# A nanobody interface with an Hpt domain-containing protein

The starting design is a 113-residue nanobody (VHH) modelled against a largely helical surface of an Hpt domain-containing protein from *Rhabdonatronobacter sediminivivens*. All structures and binding effects here are computed, not measured.

Target sequence, possibly a single domain of the protein: METSGNHSDEPGFCRESLEEFVSVMGEARASEWLDALAERLSSAFEDRNGDPSEIRNMAHSTVSRAGTLGFMELANRCAKLEQAITRRRNYVEELEDVRDEARRVMNVLSRLRVDLKREMRPDDD

Starting nanobody: DVQLQASGGGSVQAGGSLRLSCVASQNLDDLVPMGWYRQVPGSQRERVALIVEDYADYAGSVEGRFTISRDNAKNSIYLQMNNLKPEDSAVYYCRAVLNGFYWGQGTQVTVSS

The predicted pose of the binder on its target:
Amino acid sequence: METSGNHSDEPGFCRESLEEFVSVMGEARASEWLDALAERLSSAFEDRNGDPSEIRNMAHSTVSRAGTLGFMELANRCAKLEQAITRRRNYVEELEDVRDEARRVMNVLSRLRVDLKREMRPDDD
Amino acid sequence: DVQLQASGGGSVQAGGSLRLSCVASQNLDDLVPMGWYRQVPGSQRERVALIVEDYADYAGSVEGRFTISRDNAKNSIYLQMNNLKPEDSAVYYCRAVLNGFYWGQGTQVTVSS
């Protein structure tokens, strides 16, 4: 059950990581964090001509948010984007990779948020 | 890539205390879940404590005796272990969750009767 790994092993979504987060923060706060991630991804990384330092900062903060909630492939791609910008390399491909994965994660988030809220509300009251 | 360095293990008599430290090679946002795990030879590694921001969760066997804390200025987390028991003897590992799981090398804790 437990996944022992590094960023080279990450498949895409790690439910174990989300479950650990829920054990610490509770289901209600986990739902809030999933909502916040979805809101962030709805507009993040859209401007290919944006300020590189702002793109780097968004990538950096998205690594921790996505990884915490189990979205390891998104976190991985954001880390590569951050690294490319930090090293002053061309980052067009890394930005596109992040944009692609963000779209996939948005679809997963819409289903996951519905499932999590359905399980929480009847029992928490 | 982040690297974690765990330290602070040692030998102590039952009822004693130890404090473990885990230093990350880079600044980690306090949103990054970090924690302590322990393993006795022949058994699976078990979760001892987790911390996310200022929230913590503990294994039932250590609740009330162990306290996890974070010092972001030092890129570190700690595990204060009080009222130690022989069954707490294990190799202790720290872990961080980023774009994957990152583990420190273990530090041995030995509690004698």
């Amino acid at each position: 059950m437990e996944t022992s790994g590094n960023h080279s092993d990450e498949p895409g979504f790690c439910r174990e990581s989300l479950e650990e987060f829920v054990s610490v923060m509770g289901e209600a706060r986990a739902s809030e964090w999933l909502d916040a991630l979805a809101e962030r991804l709805s507009s993040a990384f859209e401007d290919r001509n944006g300020d590189p330092s702002e793109i780097r900062n968004m990538a950096h903060s998205t690594v921790s948010r996505a990884g915490t909630l189990g979205f390891m492939e998104l976190a991985n791609r954001c880390a590569k984007l951050e690294q490319a910008i930090t090293r002053r390399r061309n980052y067009v491909e890394e930005l596109e990779d992040v944009r692609d994965e963000a779209r996939r994660v948005m679809n997963v988030l819409s289903r996951l948020r519905v499932d999590l809220k359905r399980e929480m509300r009847p029992d928490d009251d | 890539d982040v690297q974690l360095q765990a330290s602070g293990g040692g030998s102590v008599q039952a009822g004693g205390s130890l404090r473990l430290s885990c230093v990350a090679s880079q600044n980690l946002d306090d949103l990054v879940p970090m924690g302590w795990y322990r393993q006795v030879p022949g058994s699976q590694r078990e979760r001892v404590a987790l911390i996310v921001e200022d929230y913590a969760d503990y294994a039932g066997s250590v609740e009330g005796r162990f306290t996890i804390s974070r010092d972001n200025a030092k890129n570190s987390i700690y595990l204060q272990m009080n009222n130690l028991k022989p069954e707490d003897s294990a190799v202790y590992y720290c872990r961080a969750v980023l774009n994957g799981f990152y583990w420190g090398q273990g530090t041995q804790v030995t509690v004698s009767s």

Numbering is sequential along each chain and follows no antibody scheme. In the binder's CDR1, L31 rests on target W33, and both L31 and P33 meet target T68. In CDR2, L50, V52, Y55 and D57 cover target E20, F21, V24, M25 and R29. Framework Y37 hydrogen-bonds to target E20, which also forms a salt bridge with R95 of CDR3. Further along CDR3, N99 meets target A75 and N76, and F101 lies against a patch that includes target C14 and M72.

Each variant is built on and compared with the incumbent, the best design so far. Substitutions always refer to the binder.

## The CDR2 edge and the surface around target T68

Introducing M34V+D57N raises the binder's predicted affinity. N57 keeps the contact with target V24 and adds a hydrogen bond to the backbone of target S23, plausibly because an amide can donate where aspartate cannot. Position 34 has no stable contact before or after, though an indirect contribution is possible. This variant becomes the incumbent.

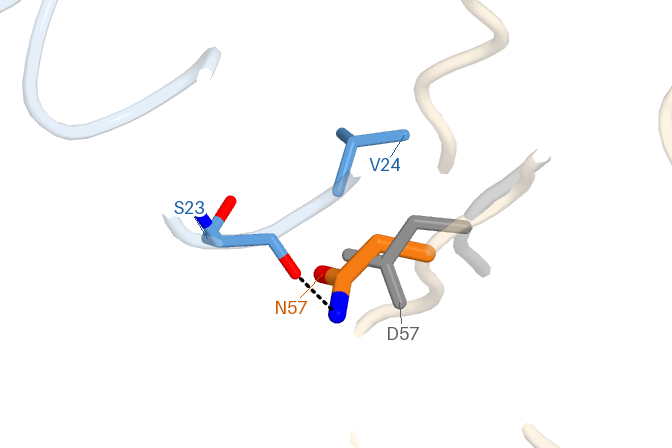
D57N beside target S23 and V24, with the old side chain gray, the new one orange and target residues blue. Dashes in these pictures mark polar contacts in a single prediction; some don't hold up in repeat predictions, and the text doesn't count them.

When introduced into this binder, L31W+V32S has essentially no effect on predicted binding. W31 loses leucine's packing on target W33 and the backbone hydrogen bond to target T68, while S32, like valine, only grazes the target. The L31 contacts appear dispensable, and the incumbent stays.

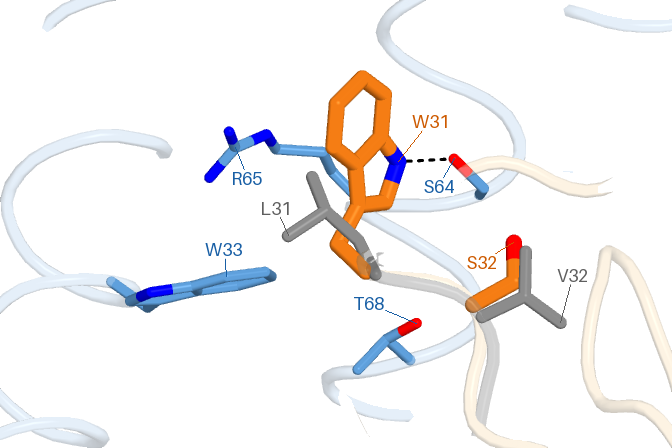
L31W+V32S with target W33, S64, R65 and T68.

The modelled outcome of L31G+L98D is a less stable complex. G31 keeps the backbone bond to target T68 but has no side chain to lay on target W33. D98 gains a hydrogen bond to target S64, yet brings charge to a mostly nonpolar patch, which may cost more than the bond returns. Neither is kept.

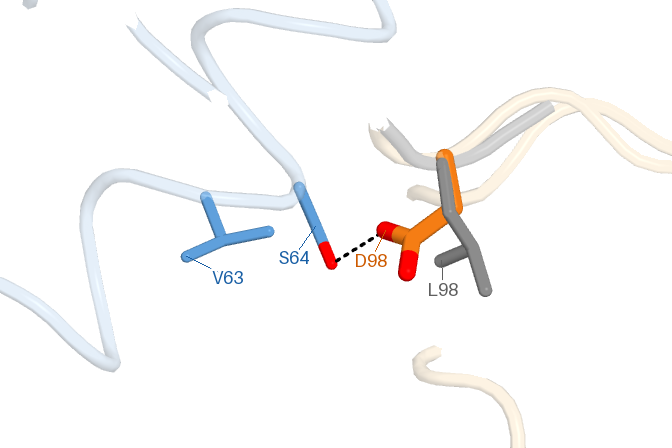
L98D with target V63 and S64.

Following P33L+N99T, predicted affinity increases greatly over the incumbent. L33 still packs against target T68 and adds a backbone hydrogen bond to it. T99 stays on target A75 and N76 but loses asparagine's hydrogen bond. Elsewhere, binder V52 gains target W33 and binder F101 gains target S17. Replacing proline frees a backbone NH and may let CDR1 settle better, although the two effects are not separated. Both substitutions are carried forward.

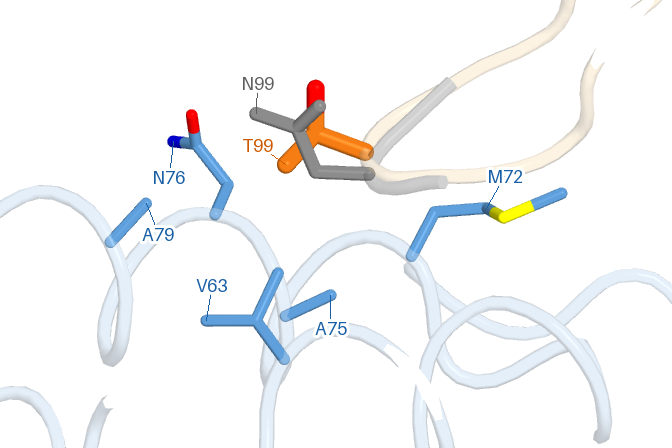
N99T with target V63, M72, A75, N76 and A79.

## The helix bearing target E20 and F21

If V52W+R95V is made, binding is predicted to be far poorer. The binder cannot be placed with confidence, so its new contacts are unknown. Tryptophan may be too large for valine's seat among target F21, V24, M25 and W33, and V95 cannot replace arginine's salt bridge to target E20. The variant is dropped.

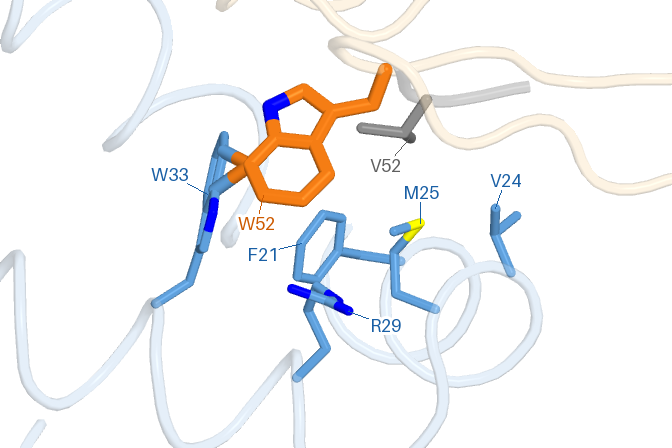
V52W with target F21, V24, M25, R29 and W33.

Introducing L33Y+Y55E sharply lowers computed affinity. Y33 hydrogen-bonds to target E20 and reaches target F21, while E55 forms a salt bridge with target R29. However, binder positions 31 and 33 both lose their backbone bonds to target T68, and binder L31 leaves target W33. The bulky ring may displace CDR1 at a cost the new polar contacts cannot cover. The incumbent stands.

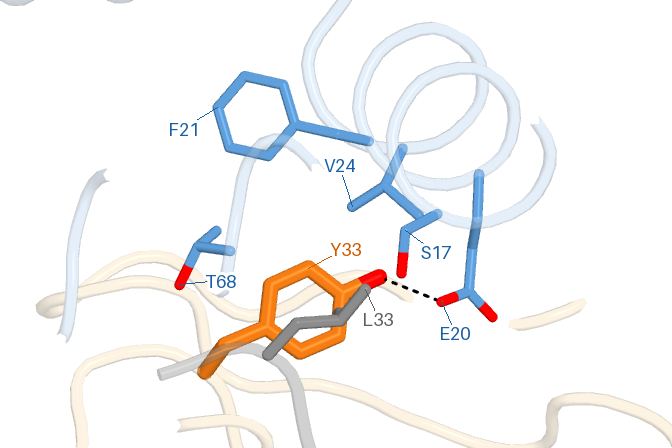
L33Y with target E20, F21 and T68.

## The surface from target W33 to S64

Placed in the incumbent, E53W+L98T leaves predicted binding about the same. W53 in CDR2 packs against target W33, and T98 remains as loosely engaged as leucine. CDR1 rearranges, with binder D30 gaining a hydrogen bond to target H60 as L31 loses its contacts. Gains and losses may cancel, and the pair is not adopted.

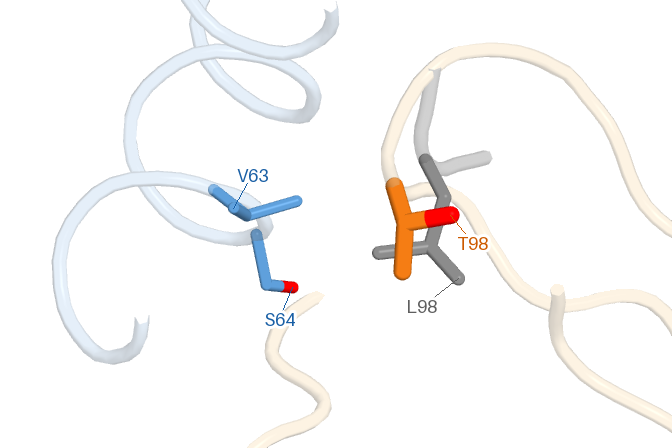
L98T with target V63 and S64.

The computed outcome of V32I+L98Y is a more stable complex. Both old side chains only skim the target. I32 now packs against target W33, S64, R65 and T68, and Y98 against target V63 and S64, suggesting that the larger groups fill unused space. Binder D30 bonds to target H60 and T99 gains a backbone bond to target N76, while binder D29 and L31 disengage. This variant is the new incumbent.

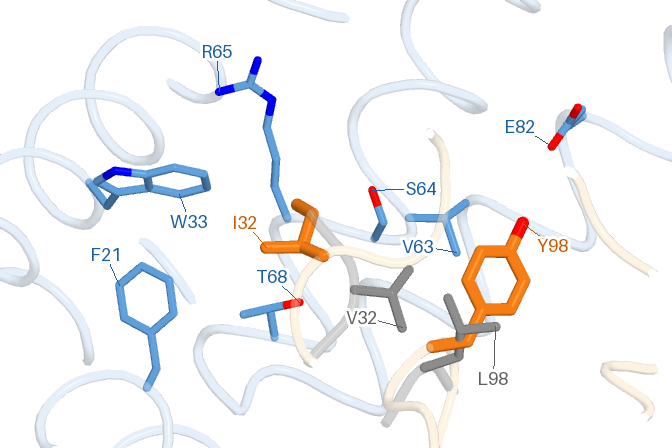
V32I+L98Y with target W33, V63, S64, R65 and T68.

## The CDR2 and CDR3 flanks

With the incumbent as reference, predicted affinity decreases following L50Y+F101L. Y50 meets target E20 and V24 just as leucine does. L101 keeps target C14 but loses E16 and S17, so the broader phenyl ring may cover this edge better. Neither substitution is retained.

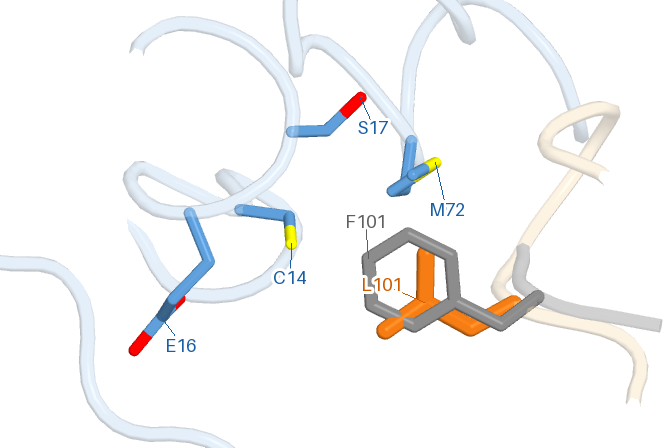
F101L with target C14, E16, S17 and M72.

If D30E+Y55S is made, binding is expected to be comparable. E30 keeps the hydrogen bond to target H60, packs against it and adds a backbone bond to target S64. The short S55 gives up tyrosine's hold on target M25 and R29. Either that hold matters little or E30 compensates. The incumbent is unchanged.

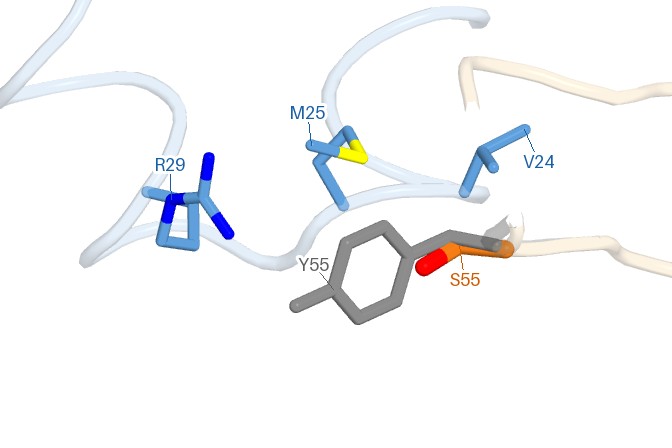
Y55S with target V24, M25 and R29.

Introducing Y55F+T99W lowers modelled affinity. F55 stays on target M25 and R29 but, lacking a hydroxyl, loses the hydrogen bond to R29. W99 spreads onto target V63 and A79 yet loses the backbone bond to target N76, and binder I32 leaves target W33 and R65. Bulk at 99 may shift how the binder sits. The pair is set aside.

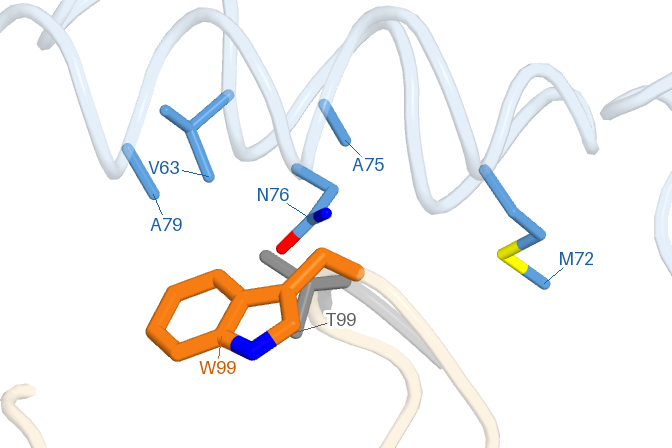
T99W with target V63, A75, N76 and A79.

When introduced into the incumbent, L33P+Y55R impairs predicted binding. Leucine at 33 touches target E20, F21 and T68, whereas proline keeps only T68. R55 trades contact with target R29, a like charge, for a hydrogen bond to the backbone of target M25. Binder I32 again loses target W33 and R65, consistent with proline reshaping CDR1, though either substitution could be responsible. Both are discarded.

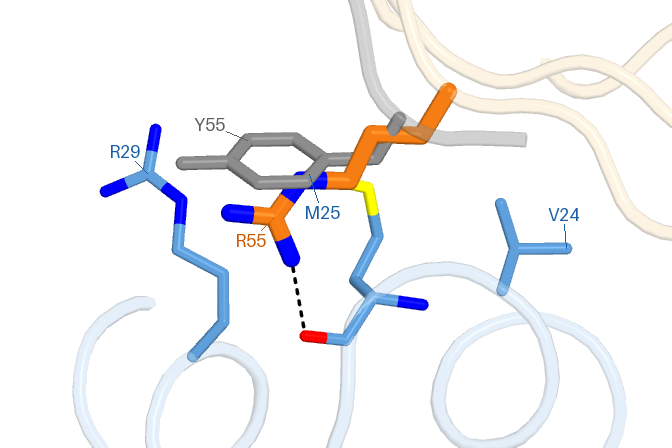
Y55R with target V24, M25 and R29.

The predicted outcome of I32L+N57S is a complex of much the same stability. L32 reaches the same target residues as isoleucine, suggesting that either branching pattern fits. S57 keeps target V24 and loses target S23, including the hydrogen bond, which therefore seems inessential here. The incumbent remains.

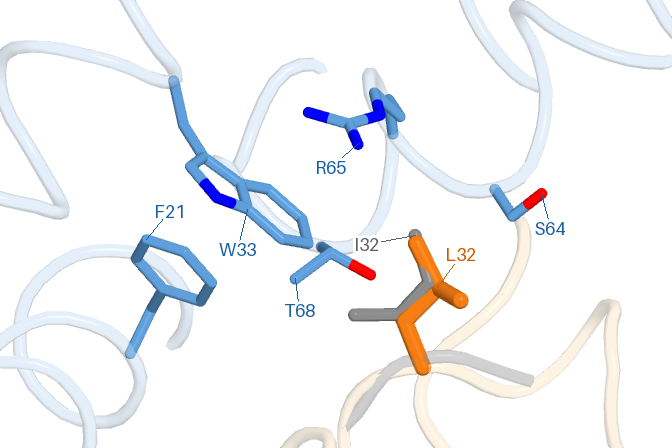
I32L with target W33, S64, R65 and T68.

Computed affinity falls below the incumbent's following L50A+T99L. The small A50 retains target V24 but no longer reaches target E20. L99 adds target V63 while losing the backbone bond to target N76, as tryptophan does. Either loss could outweigh the added nonpolar contact, and neither substitution is kept.

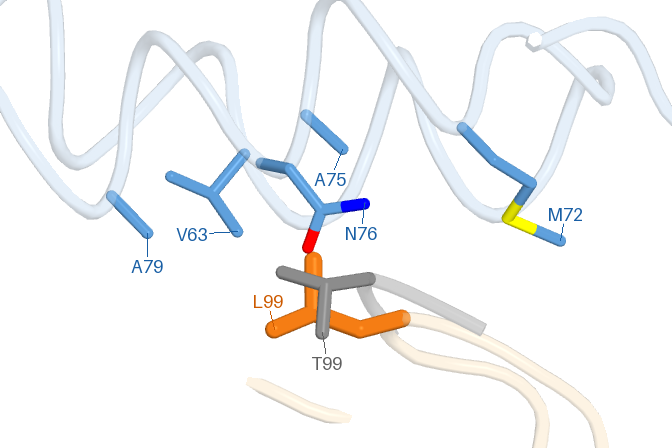
T99L with target V63, A75 and N76.

## The nonpolar centre and its neighbours

If L33V+I51N is made, predicted binding is comparable. V33 keeps target T68 but not E20 or F21, and position 51 in CDR2 goes from marginal contact to no stable contact. Valine gives up the same packing as proline, so leucine's advantage over proline may lie more in the backbone than in reach. The incumbent is retained.

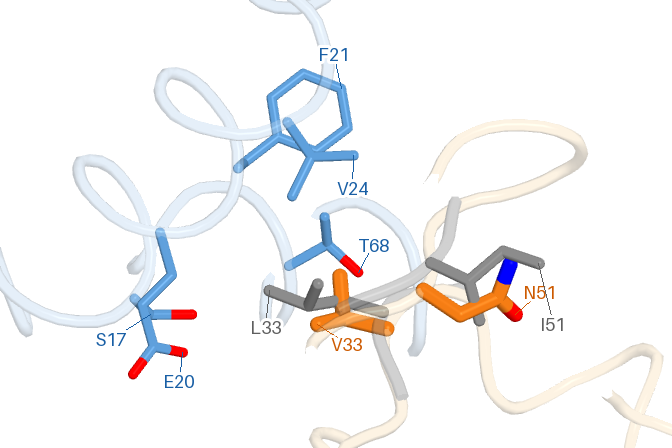
L33V+I51N with target E20, F21, V24 and T68.

Introducing V52F+V97Y greatly lowers predicted affinity. F52 touches target M25 and W33 but loses valine's contacts with target F21 and V24. Y97 in CDR3 gains a hydrogen bond to target E20, while binder I32 loses target T68, L33 loses target E20 and T99 loses its backbone bond. The rings probably crowd the centre of the interface. The variant is dropped.

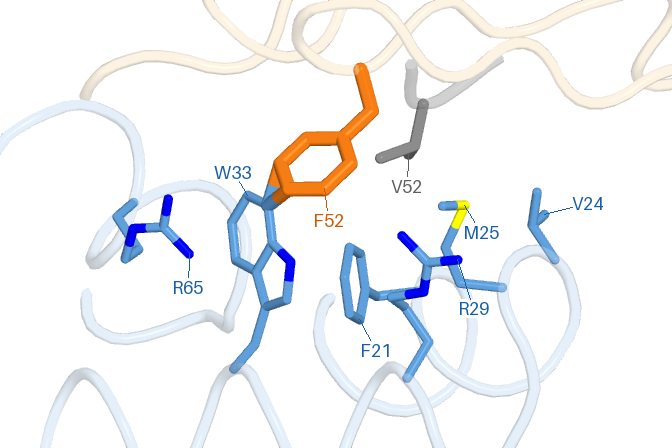
V52F with target F21, V24, M25 and W33.

## Around target V63 and S64

When introduced into this binder, I32Q+Y98F weakens modelled binding. Polar Q32 only brushes target S64 and T68, and F98 loses tyrosine's packing on target V63 and S64. Position 32 may need a nonpolar group to stay seated, and the hydroxyl at 98 may help place the ring, although it shows no hydrogen bond to the target. Neither is adopted.

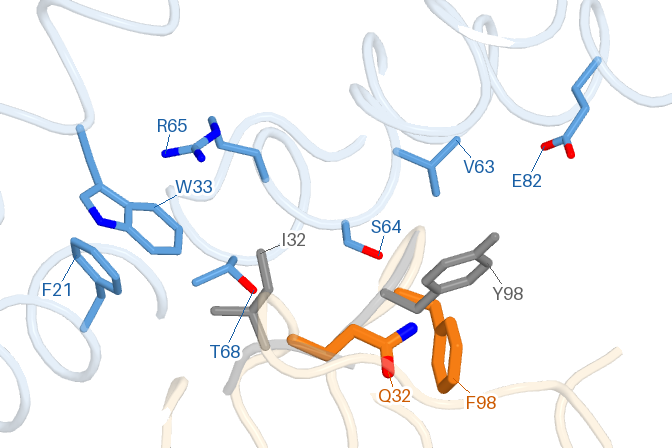
I32Q+Y98F with target W33, V63, S64, R65 and T68.

The computed outcome of L50V+Y98M is a destabilized complex. V50 still meets target E20 and V24, while M98 keeps target V63 and loses S64. A flexible chain may cover this patch less well than tyrosine, but so small a contact change explains little. The incumbent stays.

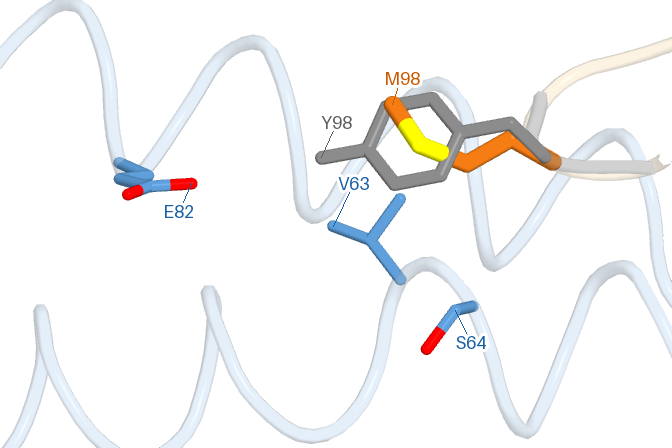
Y98M with target V63, S64 and E82.

Relative to the incumbent, predicted affinity decreases following I32S+G100A. S32 exchanges isoleucine's broad packing for a hydrogen bond to target S64, and A100, like glycine, hardly meets target M72. The bonds from binder D30 to target H60 and from T99 to target N76 also disappear. Lost packing is a plausible cause, though replacing glycine could also strain CDR3. The pair is not kept.

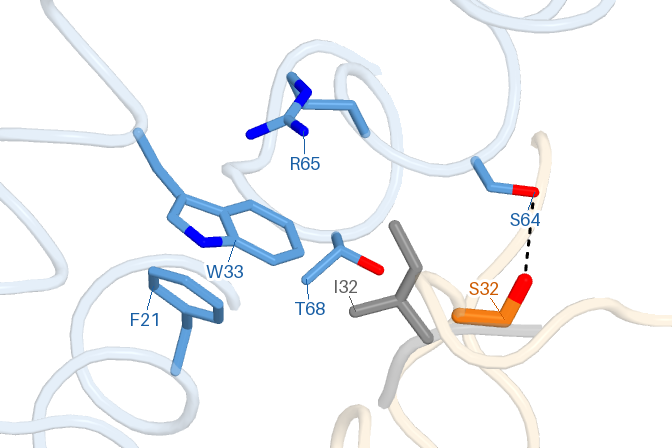
I32S with target W33, S64, R65 and T68.

## The whole interface

The best design overall is the start plus V32I+P33L+M34V+D57N+L98Y+N99T. It is predicted to bind far better than the starting nanobody, and its interface is modelled with confidence.

Final sequence: DVQLQASGGGSVQAGGSLRLSCVASQNLDDLILVGWYRQVPGSQRERVALIVEDYANYAGSVEGRFTISRDNAKNSIYLQMNNLKPEDSAVYYCRAVYTGFYWGQGTQVTVSS

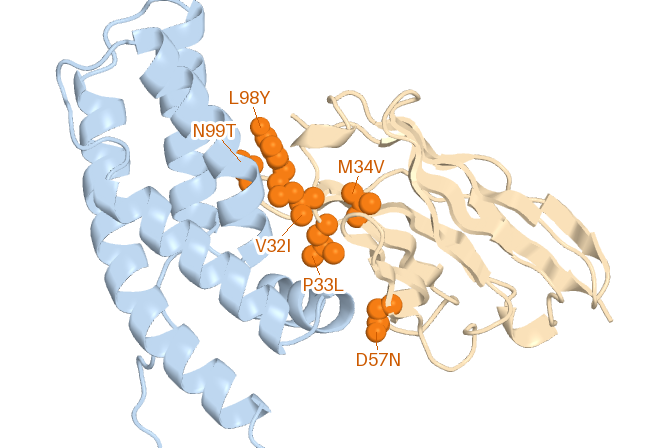
The final complex, with the target pale blue, the binder pale orange and the side chains that differ from the start as orange spheres.

## What the target wants from a binder

Substitutions come in pairs throughout, so preferences at single positions are inferred. In CDR1, the predictions favor isoleucine or leucine at 32, against target W33, S64, R65 and T68, and leucine or valine at 33, on target T68. In CDR2, they favor leucine at 50 and a compact valine at 52, together covering target E20, F21, V24 and M25. In CDR3, they favor tyrosine at 98 on target V63 and S64, a small threonine at 99 beside target A75 and N76, and phenylalanine at 101 on target C14, E16 and S17.

The best design also keeps polar partners for the target's acidic patch: binder Y37 bonds to target E20, and binder R95 pairs with target E16 and E20. Binder positions 30, 55 and 57 appear more forgiving, accepting glutamate, serine and serine respectively.

The predictions argue most strongly against variants that put aromatic rings at binder positions 33, 52 or 97, one of which also removes R95. They also disfavor proline at 33, polar replacements for I32, aspartate at 98 and bulky groups at 99. Overall, they favor well-fitted packing over an extra hydrogen bond or salt bridge gained at its expense.